Designing a minibinder against a META domain-containing protein

The site on this target, a META domain-containing protein from Marinigracilibium pacificum, posed a problem of mixed chemistry. Leucine, isoleucine, proline and tryptophan side chains lay among lysines and exposed backbone groups. A binder had to cover the nonpolar surface while leaving charges and hydrogen-bonding groups with either a partner or access to water.

The target sequence, which may be one domain of the full protein, was: MKYTWRLNKIHMSEVNDASSFERIPNISFEKDGWFHGNTGCNIFKGKYKSEGNNLVFELLPITKKECPGRGENDLILSLGKTTNYRIENDLLILSNKEGDLLTYTTGK

The starting design, a 71-residue minibinder, was: GETLEEYIVRRIREMLPIANEILEEDGQEKIELDEPISIEILKYSTYNGGKVVIVEARVGDDTLIFIIPLN

A model of the two together, with the target as the first chain:
């Protein structure tokens, strides 16, 4: 339970990726079905459900303070649309029926 | 029974204790759990076998974002 995943790519965005944020967003998964993370500015916590390759994020309060940078809305929307994941090498790829949504990396 | 908006508000009220944990971590004052809640649905989204709604909620003087699955 030691991985912190750092944002690499937002697939729905032509212009936004990890460099669009003041600090690199990250996400961590806990054994008890909780997860936590941030947009580099706003923070969030919630529950996730995972079975096989399915992954769904449930009910998250996300703080909404004004933040420098762009891409927070794309990131939040992508998390909400996630239904599946896969791990390729050191990349965590979140996706749904329509395609890939987010790519995270261990950062090492 | 319950309308979509009533469902959303109920789920948000259930999550207010979690929201207060996040607000406190961010250095902000806690929200009273009985504060009036008003919502604006920002986005409906569908995915493999389900739907989610992304909601902006005004709770007292605070604004929060919620991602709520509609299964």
């Amino acid at each position: 339970m030691k991985y912190t995943w750092r944002l690499n790519k937002i697939h729905m965005s032509e212009v936004n990726d990890a460099s669009s944020f003041e600090r690199i967003p990250n996400i961590s998964f806990e054994k008890d079905g909780w997860f936590h993370g941030n947009t580099g500015c706003n923070i969030f916590k919630g529950k996730y459900k995972s079975e096989g390759n399915n992954l769904v994020f449930e009910l998250l309060p996300i703080t909404k303070k004004e933040c420098p940078g762009r891409g927070e809305n794309d990131l939040i929307l992508s998390l909400g649309k996630t239904t599946n994941y896969r791990i390729e090498n050191d990349l965590l790829i979140l996706s749904n029926k329509e395609g890939d949504l987010l790519t995270y990396t261990t950062g090492k | 029974g319950e309308t979509l908006e009533e469902y959303i508000v109920r789920r948000i009220r259930e999550m207010l204790p979690i929201a207060n944990e996040i607000l406190e971590e961010d250095g902000q004052e806690k929200i009273e759990l009985d504060e009036p809640i008003s919502i604006e649905i920002l986005k409906y989204s569908t995915y493999n076998g389900g739907k989610v709604v992304i909601v902006e909620a005004r709770v007292g003087d605070d604004t929060l974002i919620f991602i709520i699955p509609l299964n």

Computation, not experiment, supplied every structure and every effect on binding described here. In the starting model, the binder's helix lay across target W34, I43 to K45, L59 and P61. Its third strand ran alongside target L59 to K64, and its first two strands reached the target helix around L77. Substitutions always refer to the binder, and each mutant was made from, and compared with, the best design so far.

The S45Y+V52S+I65Y mutant's predicted affinity for the target was maintained. Binder S45 had only grazed target K81, whereas the tyrosine lay against G80 and K81 and hydrogen-bonded to the G80 backbone. V52S gave up a faint contact with target G80. Binder Y65 kept the isoleucine's backbone hydrogen bond to target I62 and its contacts with I62 and K64, and also reached I76. Gains and losses may have cancelled, and the substitutions were not kept.

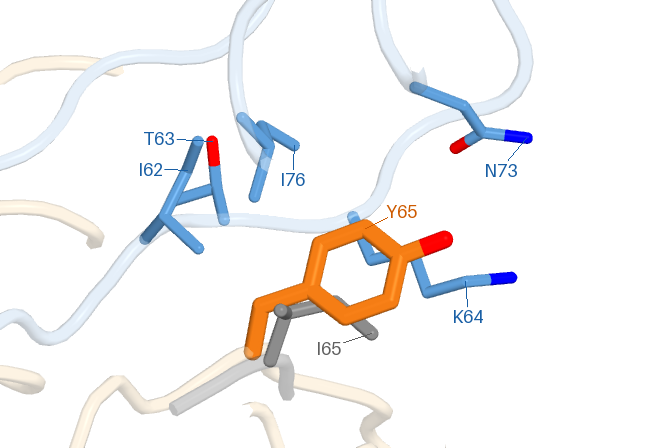
I65Y near target I62, T63, K64, N73 and I76, with the old side chain in gray, the new one in orange and target residues in blue. Here and below, any dashes link polar atoms that lie close in one sampled model; the discussion ignores those that don't recur across predictions.

Judged against the starting design, the G60N mutant's modelled hold on the target was neither firmer nor looser. Position 60 sat in a binder loop, where neither glycine nor asparagine made lasting contact with the target. The design was left as it was.

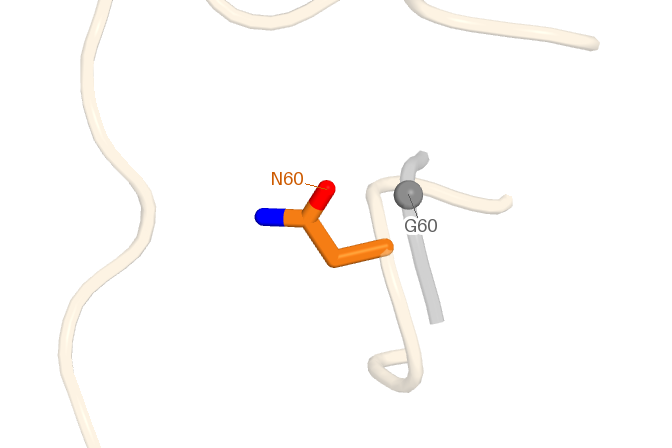
G60N, with no target residue near enough to be drawn.

The computed verdict on I22Y was that it was detrimental. Binder I22, on the helix, had nestled among target I43, F44, K45, P61 and T63, and with tyrosine there the binder could not be placed reliably. A long ring with a polar tip probably fitted poorly into a space that suited a compact hydrocarbon. The isoleucine stayed.

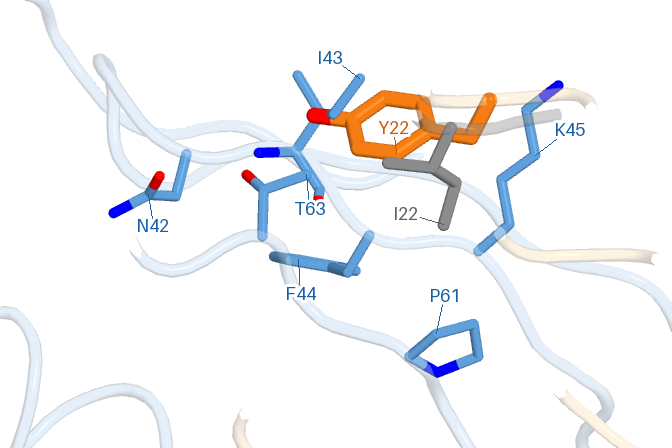
I22Y laid onto the earlier design's pose, with target N42, I43, F44, K45, P61 and T63.

With I54R+I67R, predicted binding was diminished. Binder I54 had rested against target L77, while I67 had touched G80 and shared a backbone hydrogen bond with L59. The mutant had no trustworthy bound arrangement and was dropped. Arginine is costly to shield from water against such nonpolar surface, a likely explanation, although the effects of the two substitutions could not be separated.

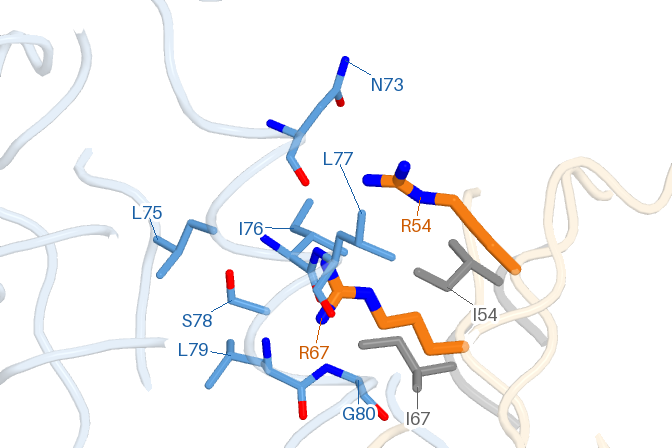
I54R+I67R laid onto the earlier design's pose, with target N73 and L75 through G80.

The S45K mutant's expected affinity was about the same as before. The lysine traded the serine's glancing contact with target K81 for one with L77, which its methylene chain could lie against. That contact apparently added little, and the substitution was not adopted.

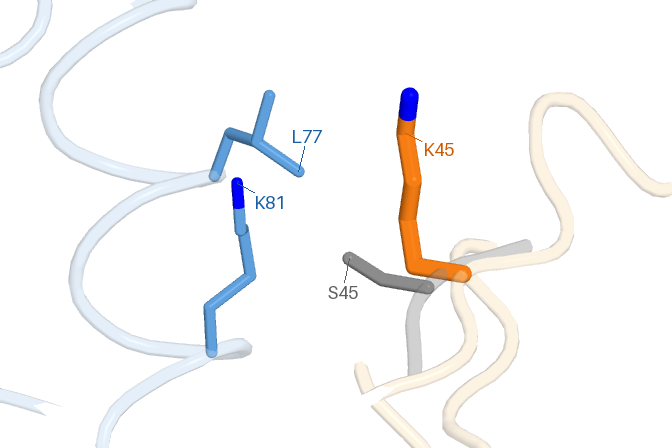
S45K beside target L77 and K81.

Against the best design so far, I18F+I65V had much the same predicted grip. On the binder's helix, F18 still met target W34 but lost the isoleucine's contact with P61. Binder V65 preserved the backbone hydrogen bond to target I62 and the contacts with I62 and K64, and binder Y47 newly touched K81. Since backbone pairing does not require a particular side chain, some latitude at position 65 was plausible. Neither substitution was retained.

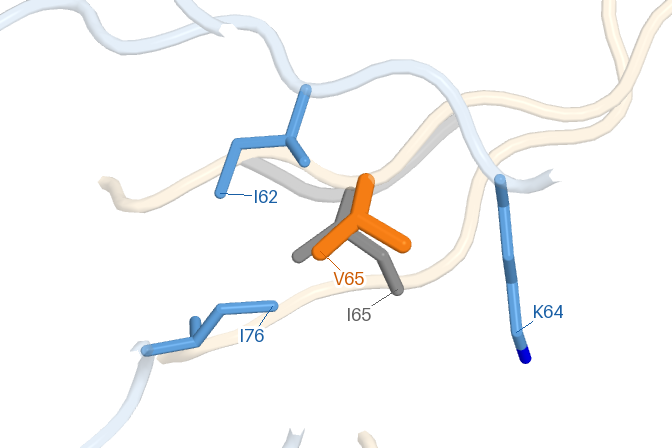
I65V beside target I62, K64 and I76.

M15E was computed to be harmful to binding. Binder M15 had reached from the helix to target L59, and the mutant yielded no dependable model of the complex. Replacing a flexible, nonpolar side chain with a carboxylate probably spoiled the hydrophobic cover for that leucine. Methionine remained.

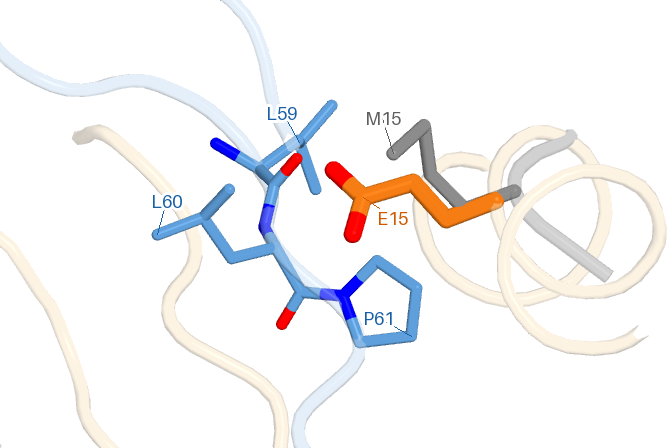
M15E laid onto the earlier design's pose, with target L59, L60 and P61.

Modelled binding was weakened by L64G. Binder L64, in the third strand, had leaned on target T63, and with glycine the binder's position on the target became uncertain. Glycine removes the side chain and makes the backbone more flexible, so it may have both cost that contact and loosened the strand that paired with the target. It was rejected.

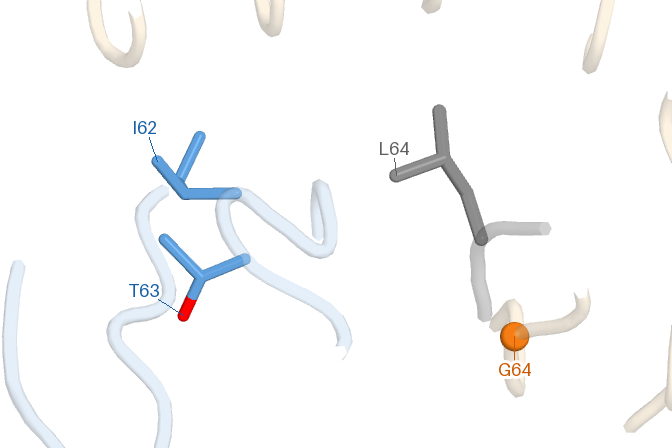
L64G near target I62 and T63.

The K43I+T63E mutant's predicted affinity increased. In the binder's first strand, isoleucine took over the lysine's contact with target L77, offering an uncharged, strand-favoring neighbor to the leucine. In the third strand, T63 had simply touched target K64, whereas E63 formed a salt bridge with it, as binder E56 had in the starting model. Both changes made chemical sense, but this mutant could not divide the credit. It became the best design so far.

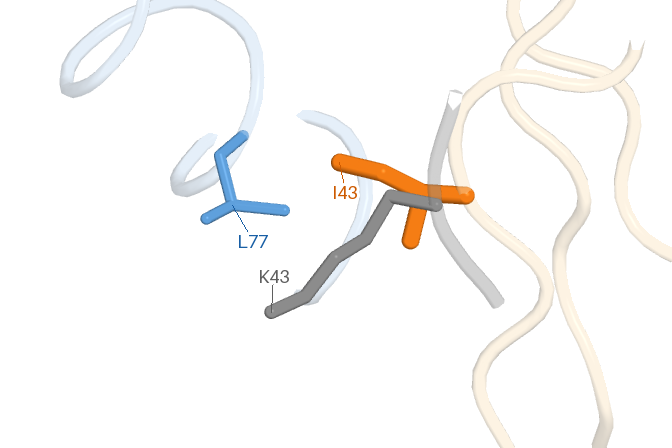
K43I beside target L77.

Judged against that design, the G60N mutant's modelled hold was much firmer. Again, neither residue at position 60 engaged the target, but contacts shifted elsewhere. Binder D26 met target I43, binder Y47 met target L77, and binder N48 left target K97 to hydrogen-bond with the K81 backbone. The binder's own I43 lost touch with target L77. The asparagine may have altered the loop and so the seating of the binder, though the contacts did not show how. A substitution that had been neutral in the starting design was thus favored alongside K43I+T63E, and it was carried forward.

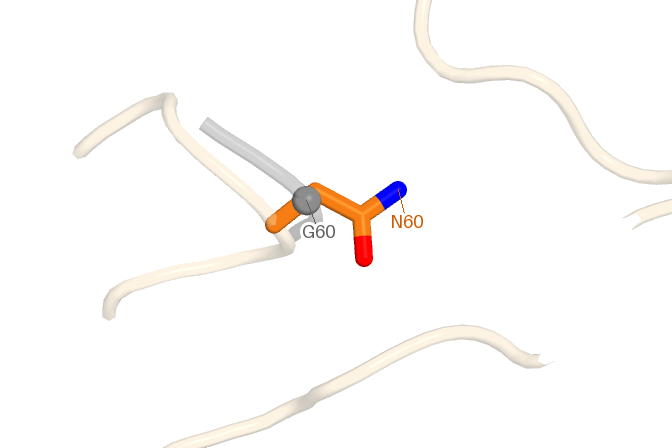
G60N, with no target residue within drawing distance.

For E32P, the computed effect was unfavorable. Neither glutamate nor proline at this binder loop position had a steady partner on the target. However, the newly gained contacts of binder D26, Y47 and N48 disappeared, and N48 returned to target K97. Proline restricts the backbone and may have shifted how the helix and sheet were presented. It was not kept.

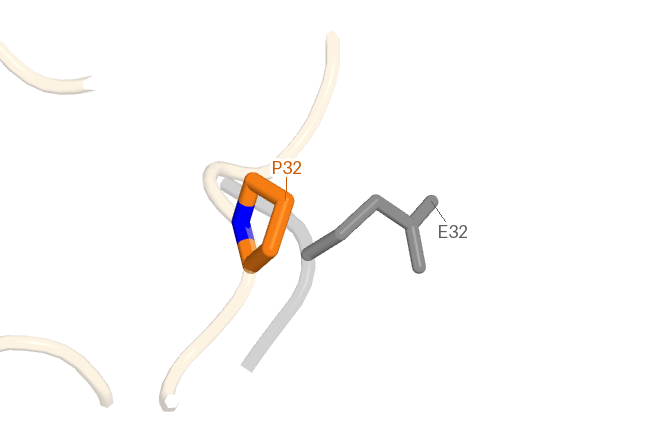
E32P, with no target residue close enough to show.

Predicted binding was reduced by E21D+E29P+D62H. On the binder's helix, the shorter D21 preserved the glutamate's salt bridge with target K45, while positions 29 and 62 stayed clear of the target before and after. The contacts of binder D26, Y47 and N48 that had come with G60N were lost here too. Instead, N48 met target E98, forming a hydrogen bond involving the backbone, and binder R11 touched L59. The decline could not be assigned to any one substitution, and the set was discarded.

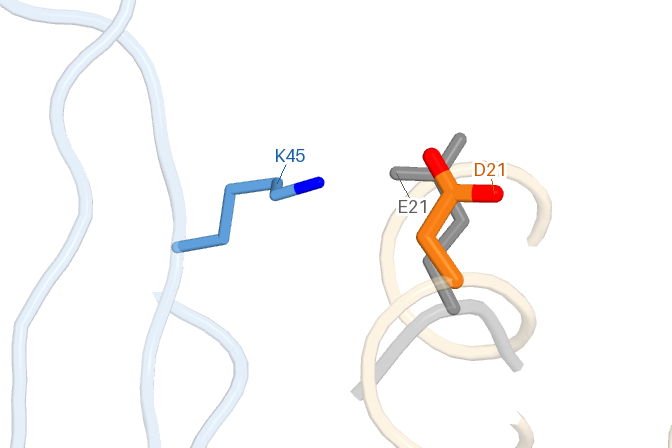
E21D beside target K45.

The I43K mutant's expected affinity fell sharply. This substitution restored the binder's original lysine while leaving N60 and E63 in place, and no reliable bound model emerged. Binder I43 had no steady target contact by this stage, so lost contacts did not explain the result. Because the starting design had accommodated lysine, the isoleucine seemed to matter in this particular background, perhaps by supporting the sheet. It was retained.

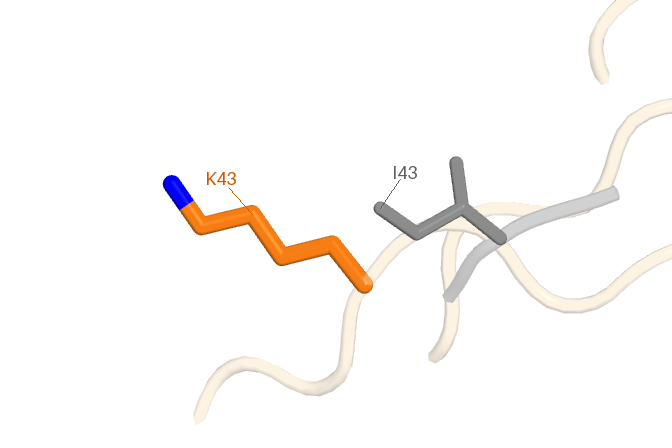
I43K laid onto the earlier design's pose, with no target residue near enough to be drawn.

Compared with the best design so far, I67P had a far looser predicted hold. Binder I67 had been lying against target G80, and the proline mutant could not be positioned with confidence. Proline lacks an amide hydrogen and fits poorly within strands, so it probably distorted the binder edge that ran along the target. The isoleucine stayed.

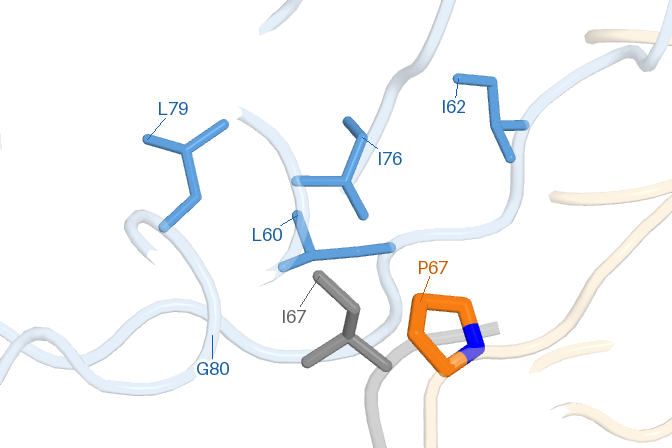
I67P near target L60, I62, I76, L79 and G80.

E21D+G49E+D62H was computed to be beneficial. Binder D21 again kept the salt bridge to target K45, neither position 49 nor position 62 touched the target steadily, and binder I18 gained a contact with target L59. That small change offered little explanation. The mutant differed from the earlier, unfavorable set in having G49E and lacking E29P, but no single substitution had been isolated. All three were carried into the new best design so far.

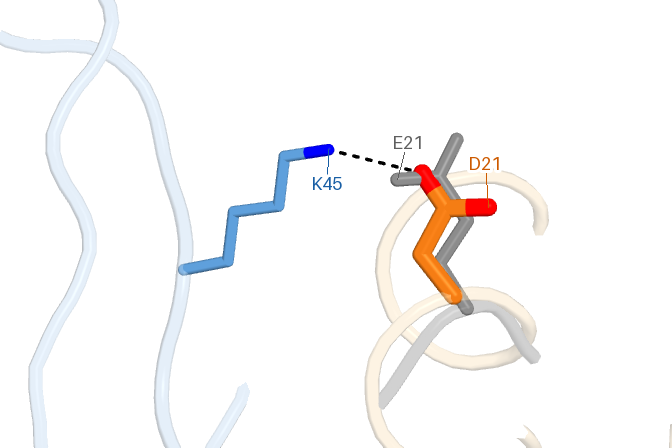
E21D with target K45.

Modelled binding was essentially unaffected by E29P. This binder loop position had no lasting target contact with either residue. Proline was therefore tolerated here in this background, which cautioned against blaming it alone for the result with E21D+E29P+D62H. It was not adopted.

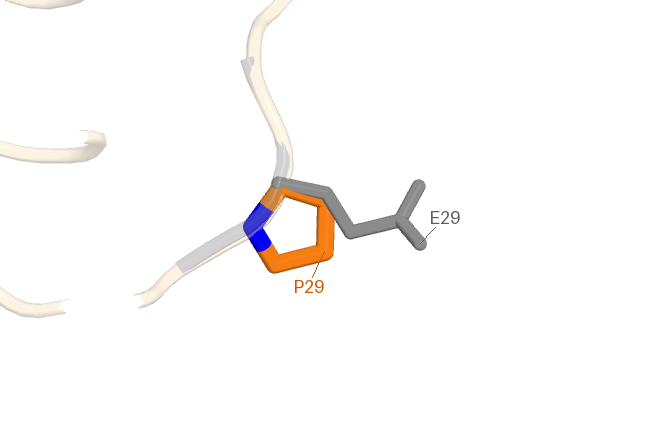
E29P, with no target residue in range to be drawn.

The I22F+D26L+I65V mutant's predicted affinity decreased greatly. Binder F22 still touched target I43, F44 and K45, but lost the isoleucine's contacts with P61, I62 and T63. Binder L26 stayed against target I43 but could not make the aspartate's salt bridge to K65, while V65 kept the contacts of I65. The helix appeared to shift: binder M15 moved from target L59 to E58 and L60, I18 lost K45 and L59, and R11 formed a salt bridge with E58. An oversized ring, as suspected with I22Y, and the missing charge pair were both plausible causes. The mutant was set aside.

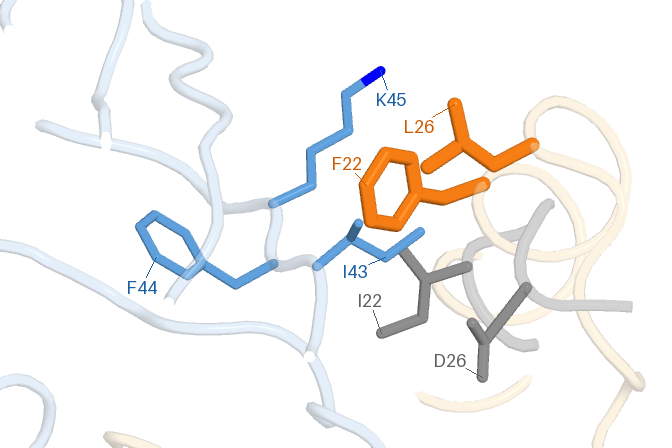
I22F+D26L with target I43, F44 and K45, the old binder laid onto the new pose.

With E29P+E32P, the computed hold on the target was much looser. Neither binder loop position contacted the target before or after, yet the helix sat differently. Binder M15 and I18 left target L59 for L60, I18 also lost P61, and R11 paired with target E58. Since E29P alone had been neutral and E32P had been unfavorable in an earlier background, proline at position 32 was the likelier cause, possibly aggravated by its neighbor. The pair was rejected.

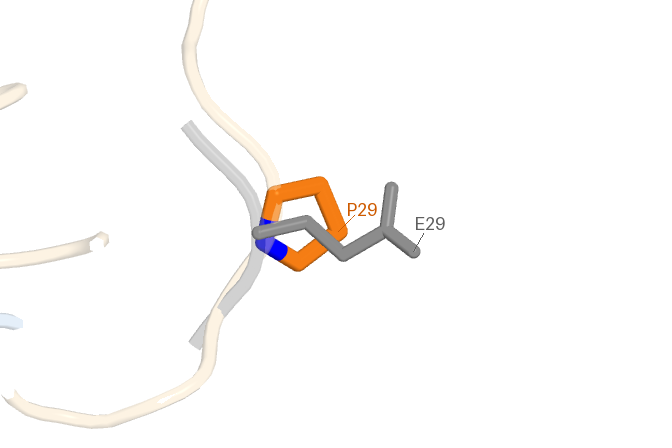
E29P, with no target residue close enough to appear.

The best design overall carried E21D+K43I+G49E+G60N+D62H+T63E. It was predicted to bind far better than the starting design, with a confidently modelled interface.

Its sequence was: GETLEEYIVRRIREMLPIANDILEEDGQEKIELDEPISIEILIYSTYNEGKVVIVEARVNDHELIFIIPLN

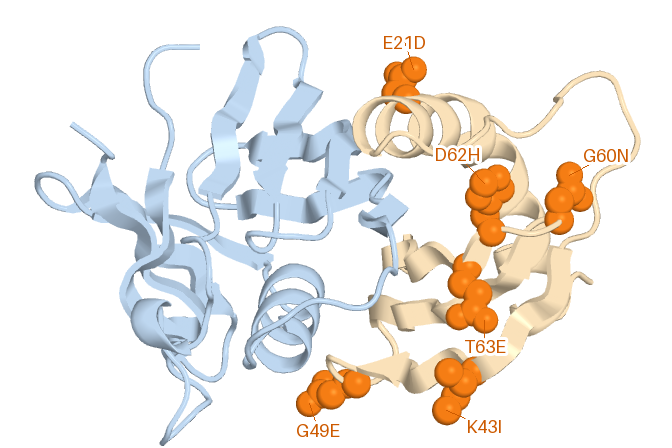
The final complex, with the target in pale blue, the binder in pale orange and side chains that differ from the start as orange spheres.

The predictions favored a nonpolar center on the binder's helix: M15 against target L59, I18 against W34, L59 and P61, and a compact, branched I22 between target I43 to K45 and P61 to T63. They also favored an intact third strand, with L64 against target T63, F66 against P61, and I65 and I67 hydrogen-bonding through their backbones to target I62 and L60. Position 65 accepted valine or tyrosine in neutral combinations. Binder Y47, V52 and I54 covered target L77 and G80, and N48 hydrogen-bonded to the K81 backbone and N96.

Around that center, the preferred models set acidic side chains against the target's lysines: binder D21 with K45, D26 with K65, and E56 and E63 with K64. They also favored binder I43 and N60 together, although neither touched the target in the final model. The changes to avoid, according to the predictions, were a charge at binder position 15, arginines at 54 and 67 together, aromatic bulk at 22, a return to lysine at 43 in the improved design, glycine at 64, and proline at 32 or 67.